Shaping a nanobody against a DUF6265 domain-containing protein

The site on this DUF6265 domain-containing protein from Pseudoxanthomonas poses a problem of mixed chemistry. Its strands and loops set charged side chains among aromatic and aliphatic ones, with alanines and glycines that leave the backbone accessible. A binder has to cover nonpolar surface without stripping water from polar groups that it cannot partner.

Target sequence: MKRLATFFLAVSTTWMATSASANDLDWLAGHWCGQRGKTFSEETWMAPRGGLLIGMHRDTRDGRAAGFEFMRIAQQDGRWVLLAQPGGGAVTAFPAQSVAQDRVVFANPAHDFPKRVIYSRSDADTLHARVDDGRDDGKALEWTWRRDCDAPPSP

Starting nanobody sequence: QVQLVESGGGLVQPGGSLRLSCAASGFTFSNYVMNWVRQPPGKGLEWVSAIWHNGEFKYYADSVEGRFTIIRDNDKKMVYLQMTSLKTEDTAVYYCARVSSGIHGFWELLPEPEGQGTQVTVSS

In silico complex, binder last:
Amino acid sequence: MKRLATFFLAVSTTWMATSASANDLDWLAGHWCGQRGKTFSEETWMAPRGGLLIGMHRDTRDGRAAGFEFMRIAQQDGRWVLLAQPGGGAVTAFPAQSVAQDRVVFANPAHDFPKRVIYSRSDADTLHARVDDGRDDGKALEWTWRRDCDAPPSP
Amino acid sequence: QVQLVESGGGLVQPGGSLRLSCAASGFTFSNYVMNWVRQPPGKGLEWVSAIWHNGEFKYYADSVEGRFTIIRDNDKKMVYLQMTSLKTEDTAVYYCARVSSGIHGFWELLPEPEGQGTQVTVSS
């Protein structure tokens, strides 16, 4: 009986696409803002340090506070996780689905909406944010923000 | 199953008052901004009011500000709309609606109704 030699190819799976690195999100740091209709939105992120980014979001409308959110992006078990607290309330967790040079996708498929939170930077002074239902052509809300933009004058 | 059940509508004369109720189940109520929207006869949906997760921020359409009050009770999973000084133009089917939590203000998304609504008719 001739035994066929079975070649086992050892496939090294790298987890680097979802695994945290100290420099992954350096590009998110800064003060980002923009106007949409009567709402002025601003979002500030501290630079990553010790596996943690701290951020906050504020909406103003017609010169009055319209809402806020506390946020952090933390390393949990070697993975970036967005922890969102709208109005300083309960935490919703969005583990990173993918991390690239100028783009991060946070996802929680079990969450009703949004299922994804996406940040991407098109250049040094432009940050894009998107929330959606998990589909590229589905229900979504999008922002395009500038670094350190001028706030609108008070009414 | 997500359920939003509106009640408390009825026929009222101009200048009258009503209190609408919305009972919520099937989702984590305290994670959502709750809204009232309305559909006047033969028209599309209009946004009426919103209340933030912890009640900290309350918002009203210009047409109802000063006359309507939005209230939430997270323990009972209820949202209310106290309406006073009602006008004939307030005649509509009223729906409560939720906007998901977990990121930023959502002011530019008109939330979709998930319940049957409650009819408010203001007529002399």
């Amino acid at each position: 009986m001739k035994r066929l030699a079975t070649f086992f190819l050892a496939v090294s799976t790298t987890w680097m696409a979802t695994s945290a690195s100290a420099n992954d999100l350096d590009w998110l740091a800064g003060h980002w803002c923009g106007q949409r209709g009567k709402t002025f939105s601003e979002e500030t992120w501290m630079a990553p340090r010790g596996g943690l980014l701290i951020g906050m979001h504020r909406d103003t409308r017609d010169g009055r506070a319209a809402g806020f959110e506390f946020m952090r992006i933390a390393q949990q078990d070697g993975r970036w996780v967005l922890l969102a607290q709208p109005g300083g309330g309960a935490v919703t967790a969005f583990p990173a689905q993918s991390v690239a040079q100028d783009r991060v996708v946070f996802a929680n498929p079990a969450h009703d909406f949004p299922k994804r939170v996406i940040y991407s930077r098109s250049d040094a002074d432009t940050l894009h944010a998107r929330v959606d239902d998990g589909r590229d052509d589905g229900k979504a809300l999008e922002w395009t923000w500038r670094r350190d933009c001028d706030a609108p004058p008070s009414p | 199953q997500v359920q939003l059940v509106e009640s408390g509508g009825g026929l009222v004369q101009p200048g009258g008052s009503l209190r609408l109720s919305c009972a919520a189940s099937g989702f984590t109520f305290s994670n959502y901004v709750m809204n009232w929207v309305r559909q006047p006869p033969g028209k599309g949906l209009e946004w009426v009011s919103a209340i933030w997760h912890n009640g900290e921020f309350k918002y009203y359409a210009d047409s109802v500000e000063g006359r309507f009050t939005i209230i939430r009770d997270n323990d009972k999973k209820m949202v209310y709309l106290q309406m006073t000084s009602l006008k004939t133009e307030d005649t509509a089917v009223y729906y409560c609606a939720r906007v998901s939590s977990g990121i930023h203000g959502f002011w530019e998304l008109l939330p979709e109704p998930e319940g049957q609504g409650t009819q408010v008719t203001v007529s002399s």

Residues are numbered sequentially along each chain, not by an antibody scheme. Every structure and every judgment about binding here is computed rather than measured.

At the start, binder Trp52, His53, Phe57 and Tyr59 cover target Ala65 to Phe68 and the loop at Pro86 and Gly87. The binder's long third loop, CDR3, supplies nonpolar contacts through Ile103 and Leu109, hydrogen bonds through His104, and a salt bridge from Glu108 to target Arg36. Each candidate makes a single mutation in the parent, the best binder design so far.

1. Gly105Pro outperforms the starting design in silico. The glycine only grazes target Asp59 and Leu141, whereas the proline ring rests against target Leu141 and Trp143. Added nonpolar contact and a stiffer loop probably outweigh the loss of binder His104's hydrogen bonds to target His57 and Glu69. This candidate becomes the parent.

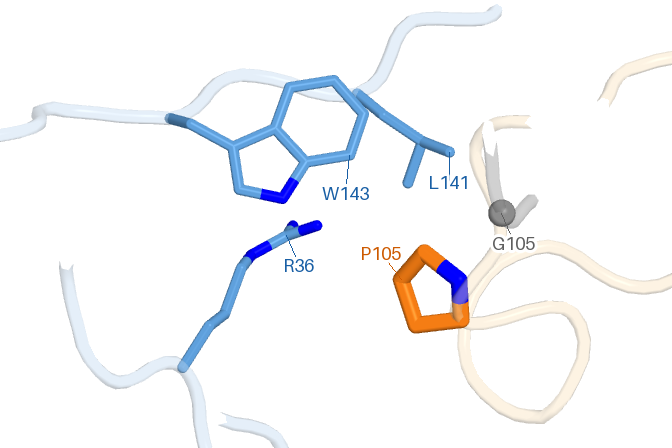
Gly105Pro near target Arg36, Leu141 and Trp143, with the old binder laid onto the new pose, the old residue in gray, the new in orange and target residues in blue. Throughout, dashed lines are the polar contacts of just the one model drawn; the text follows the consensus of the predictions, so the two can differ.

2. Ser100Lys leaves the prediction about where it was. Serine hydrogen-bonds to target His111 and the backbone of target Phe113, while lysine simply leans on His111, and binder Pro105 loses contact with target Leu141. Those serine bonds appear dispensable, but the parent keeps Ser100.

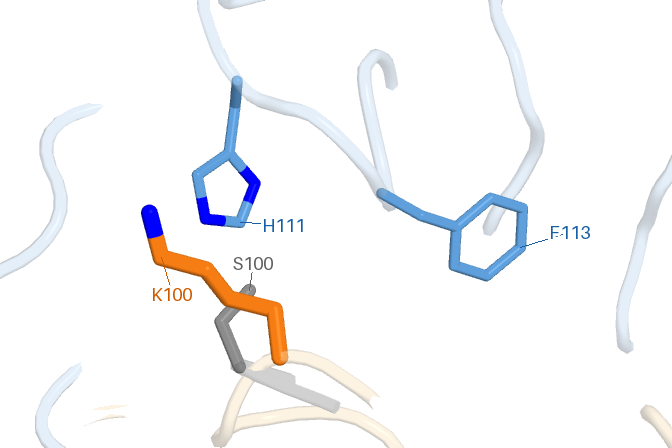
Ser100Lys beside target His111 and Phe113.

3. With Tyr32Arg, the predicted effect is neutral. Tyrosine scarcely reaches target Asp112, and arginine forms a salt bridge with it. Binder Ser101 takes over from Ser100 in bonding to target His111, and binder Ile103 gains contact with target Leu82 and Ala84. A salt bridge may repay little more than the cost of taking its charges out of water. The mutation is not kept.

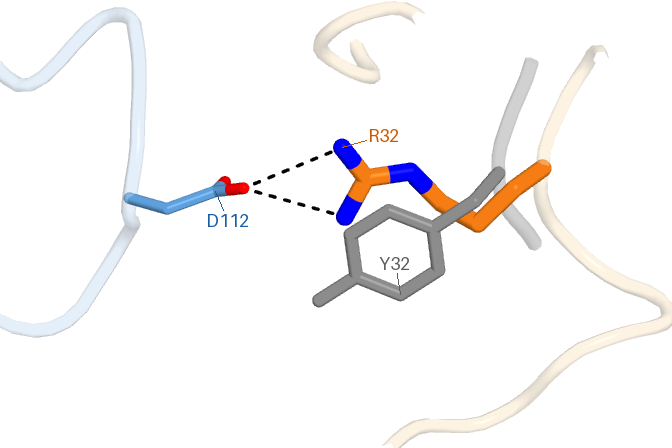
Tyr32Arg beside target Asp112.

4. Glu112Asp comes out level with the parent in the prediction. The binder's glutamate only brushes target Lys139, and the shorter aspartate has no lasting target contact, so little seems to be at stake. Elsewhere, binder Phe106 meets target Phe113 while binder Pro105 leaves target Leu141. The parent is unchanged.

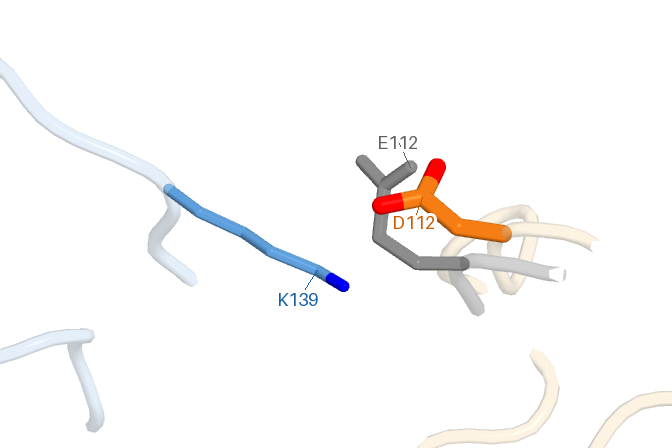
Glu112Asp near target Lys139.

5. With Phe57Tyr, the modelled interface improves. Both rings lie along target Ala65, Ala66 and Gly67, small residues that leave room for a flat side chain, although tyrosine gives up the contact with target Phe68. Binder Tyr32 gains a hydrogen bond to target Asp112, and binder Ser100 loses its bond to target His111. The new hydroxyl has no evident partner, so the local contacts do not explain the gain. Tyr57 is carried forward.

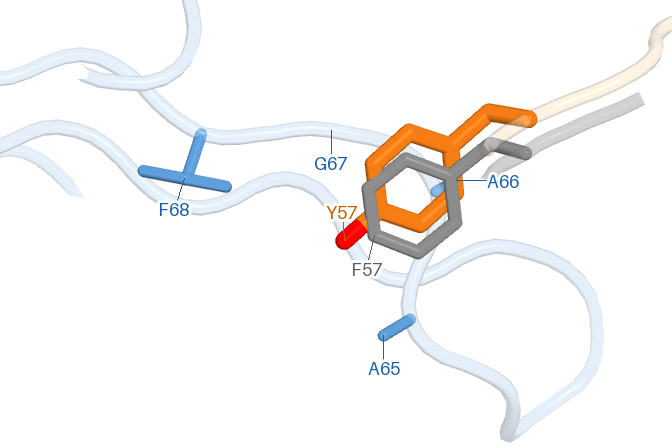
Phe57Tyr alongside target Ala65, Ala66, Gly67 and Phe68.

6. His104Tyr comes out ahead in the prediction. In this parent, the histidine makes only glancing contact with target Leu141. Tyrosine hydrogen-bonds to target Glu43 and Tyr119 and settles among target His57, Val131, Trp143 and Trp145, while its backbone bonds to target Glu69. A larger ring with a polar tip plausibly suits these mixed surroundings. Binder Trp52 also gains contact with target Pro86, binder His53 bonds to that proline's backbone, and binder Ile103 trades target His57 for Ala84. Tyr104 joins the parent.

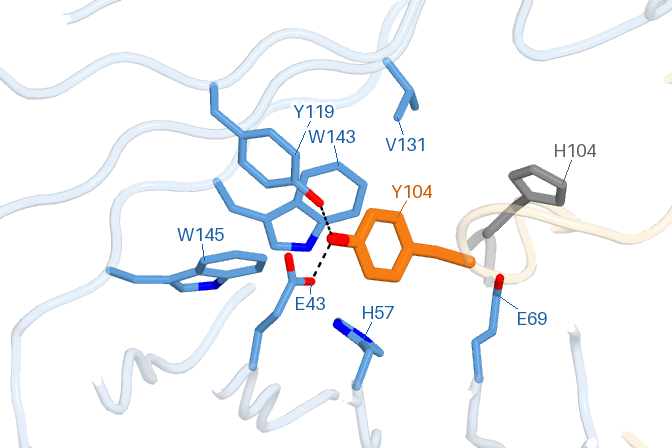
His104Tyr among target Glu43, His57, Glu69, Tyr119, Val131, Trp143 and Trp145, with the old binder laid onto the new pose.

7. Ser100Asp underperforms in silico. The serine now touches target His111 and hydrogen-bonds with target Asp112. Aspartate contacts both and bonds to the backbone of Asp112, but it also brings its negative charge close to that residue's carboxylate. Repulsion is the likely cause, consistent with the earlier tolerance of lysine here. Ser100 stays.

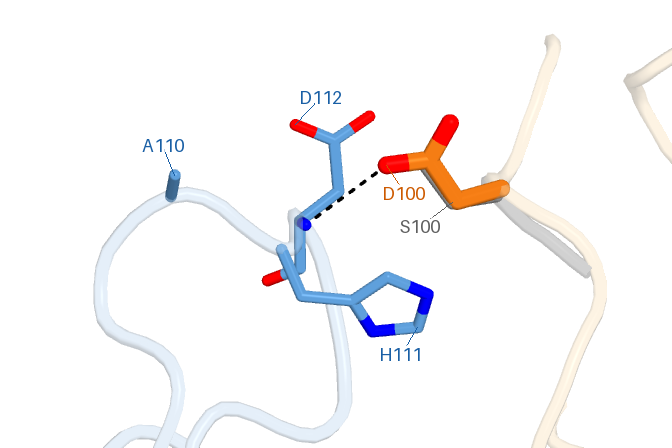
Ser100Asp beside target Ala110, His111 and Asp112.

8. Leu109Ile is about as likely to bind as the parent, by the model. Both isomers sit against target Phe113 and Leu141, and isoleucine also reaches target Lys139. This patch seems to accept either branching pattern in an aliphatic side chain. The parent retains leucine.

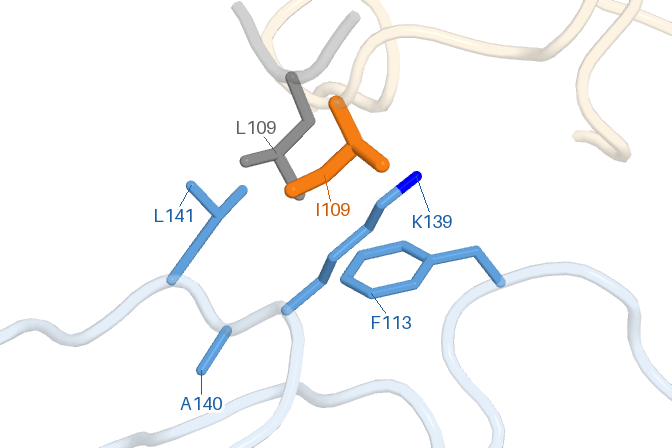
Leu109Ile near target Phe113, Lys139, Ala140 and Leu141.

9. After Phe106Tyr, the modelled interface holds steady. Phenylalanine has no persistent contact with the target, while tyrosine lies against target Phe113 and Leu141. The contacts do not explain why this brings no benefit, and the mutation is left behind.

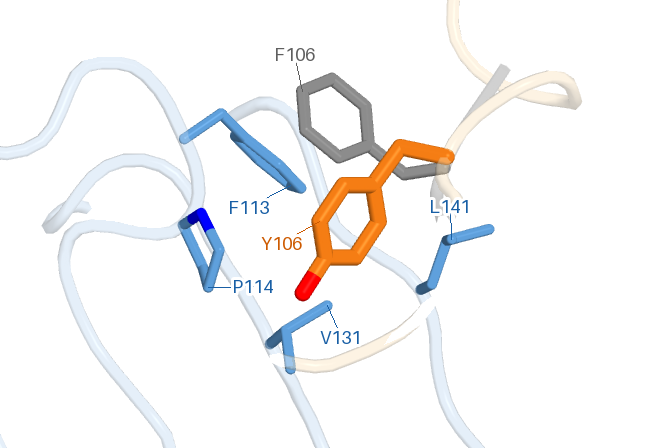
Phe106Tyr near target Phe113, Pro114, Val131 and Leu141.

10. The predicted effect of His53Tyr is negative. Either ring touches target Pro86, but only histidine hydrogen-bonds to its backbone. Binder Trp52 also loses contact with Pro86, as does binder Ile103 with target Pro114. The longer tyrosine probably puts its donor in an unsuitable place and disturbs the surrounding fit. His53 remains.

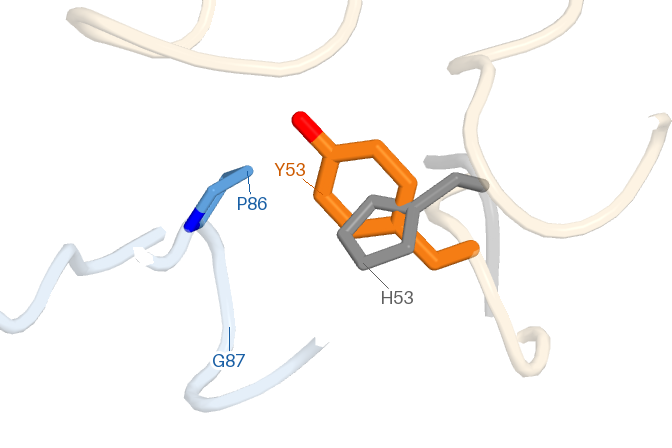
His53Tyr beside target Pro86 and Gly87.

11. Leu110Val makes no appreciable difference in silico. Leucine skims target Lys139, and valine forms a hydrogen bond to it through the binder's backbone. Neither side chain appears to contribute much itself, and the parent stands.

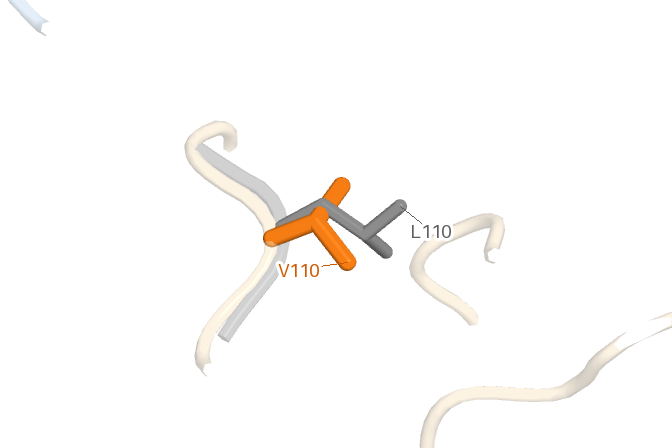
Leu110Val, with no target residue close enough to be drawn.

12. Leu110Ile runs even with the parent in the prediction. Both residues have only marginal contact with target Lys139, again suggesting a peripheral position. Binder His53 loses its bond to the backbone of target Pro86 without evident cost, so that bond alone may not explain the His53Tyr result. Leu110 is kept.

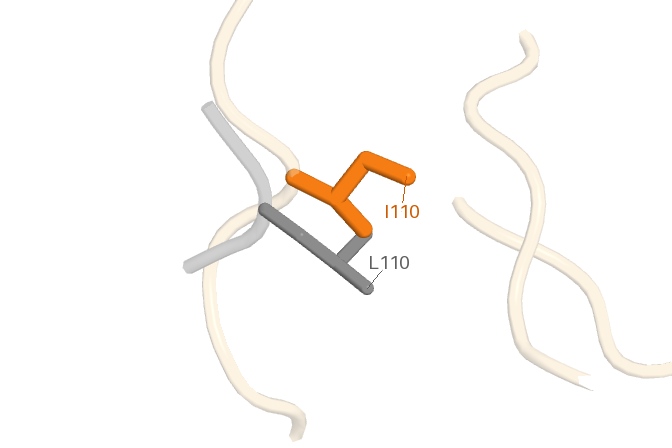
Leu110Ile, with no target residue within drawing range.

13. With Tyr57Leu, the modelled interface deteriorates sharply. Tyrosine covers target Ala65, Ala66 and Gly67, whereas leucine reaches only target Phe68. Binder Asp62 loses its salt bridge to target Lys38, binder His53 its bond to target Pro86, and binder Ile103 its contact with target Pro114. New contacts from binder Trp107 to target Ala66 and binder Glu108 to target Thr39 do not compensate. Since phenylalanine also covers this strand, a flat ring is probably what it needs. Tyr57 stays.

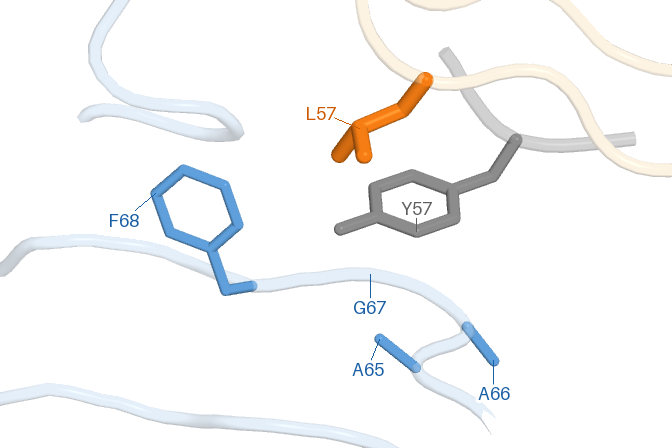
Tyr57Leu alongside target Ala65, Ala66, Gly67 and Phe68.

14. Ile103Thr makes the nanobody more likely to bind, by the model. Isoleucine sits among the nonpolar target residues Ala84, Phe94, Pro114 and Val117. With threonine the pose shifts, and the residue lies against target His57, Gly67, Phe68 and Glu69, keeping its backbone bond to Glu69 and adding another from its hydroxyl. Binder Tyr104 gains target Phe113 and Leu141. In exchange, target Pro86 loses its contact with binder Trp52 and its bond with binder His53, and binder Ser100 leaves target His111. Pairing a hydroxyl with the carboxylate plausibly helps, though its effect cannot be separated from the shift. This candidate becomes the parent.

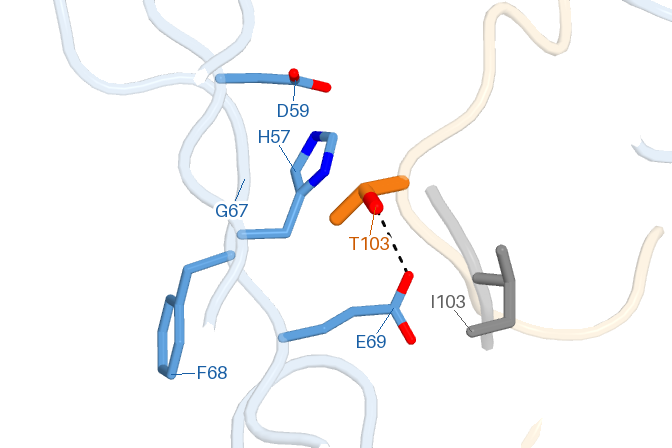
Ile103Thr near target His57, Asp59, Gly67, Phe68 and Glu69, with the old binder laid onto the new pose.

15. Ser101His comes out far behind in the prediction. Serine fits against target Pro86, while histidine leaves it and hardly meets target Phe113. Binder Tyr32 loses its bond to target Asp112, binder His53 parts from target Pro86, and binder Thr103 parts from target His57. Such scattered losses suggest that the ring is too bulky for the loop to stay seated. The parent keeps Ser101.

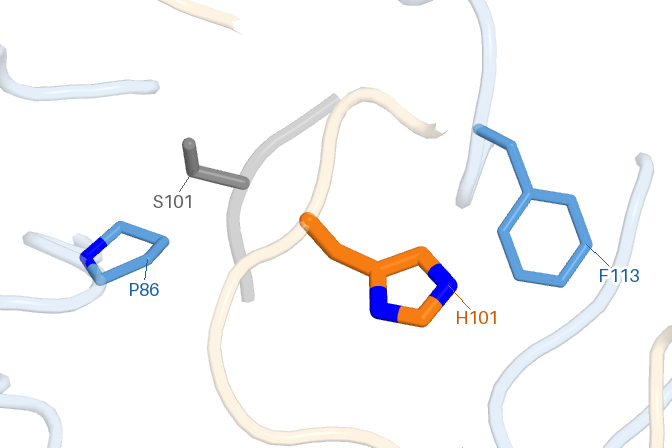
Ser101His near target Pro86 and Phe113.

16. Gly102Val underperforms in silico by a wide margin. Glycine lies just within reach of target Glu69 and Pro86. Valine contacts target Pro114, but binder Tyr57 loses target Ala66 and Gly67, and binder Thr103 also loses Gly67. The branched side chain may crowd the interface or prevent a backbone shape that glycine allows. Gly102 is retained.

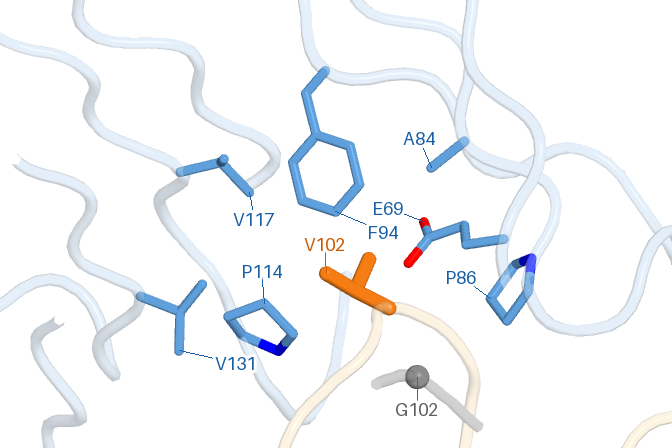
Gly102Val among target Glu69, Ala84, Pro86, Phe94, Pro114, Val117 and Val131.

The best design is candidate 14, which carries Phe57Tyr, Ile103Thr, His104Tyr and Gly105Pro. It comes out far ahead of the starting nanobody in the prediction, and its interface is modelled with confidence.

Final sequence: QVQLVESGGGLVQPGGSLRLSCAASGFTFSNYVMNWVRQPPGKGLEWVSAIWHNGEYKYYADSVEGRFTIIRDNDKKMVYLQMTSLKTEDTAVYYCARVSSGTYPFWELLPEPEGQGTQVTVSS

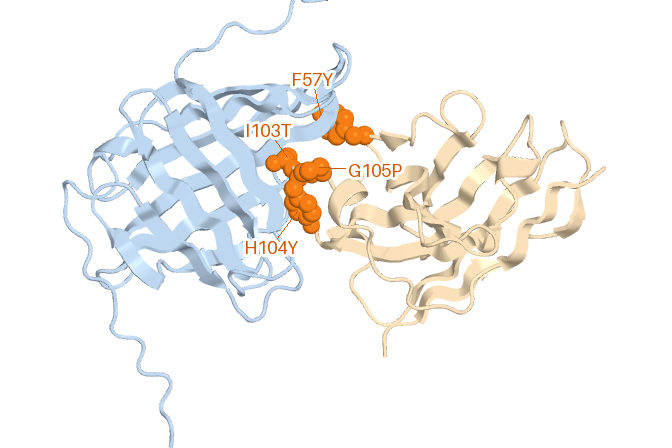
The whole final complex, with the target in pale blue, the binder in pale orange and the side chains that differ from the start as orange spheres.

Against this target, the predictions favor an aromatic ring at binder position 57, preferably tyrosine, over the target strand from Ala65 to Phe68, with binder Tyr59 bonding to the backbone alongside. In CDR3 they favor a small hydroxyl-bearing Thr103 facing target Glu69, followed by the rings of Tyr104 and Pro105 against target Leu141 and Trp143. Either leucine or isoleucine serves at binder position 109, beside target Phe113. Around these contacts, binder Tyr32 hydrogen-bonds to target Asp112, and binder Asp62 and Glu108 pair with target Lys38 and Arg36, although no mutation tests those salt bridges directly.

The predictions also favor leaving binder Ser101 and Gly102 small and keeping binder His53 beside target Pro86. They argue against bulkier residues at those positions, leucine at binder position 57, and a negative charge at binder position 100 next to target Asp112. The conservative mutations tried at binder positions 106, 110 and 112 make little predicted difference.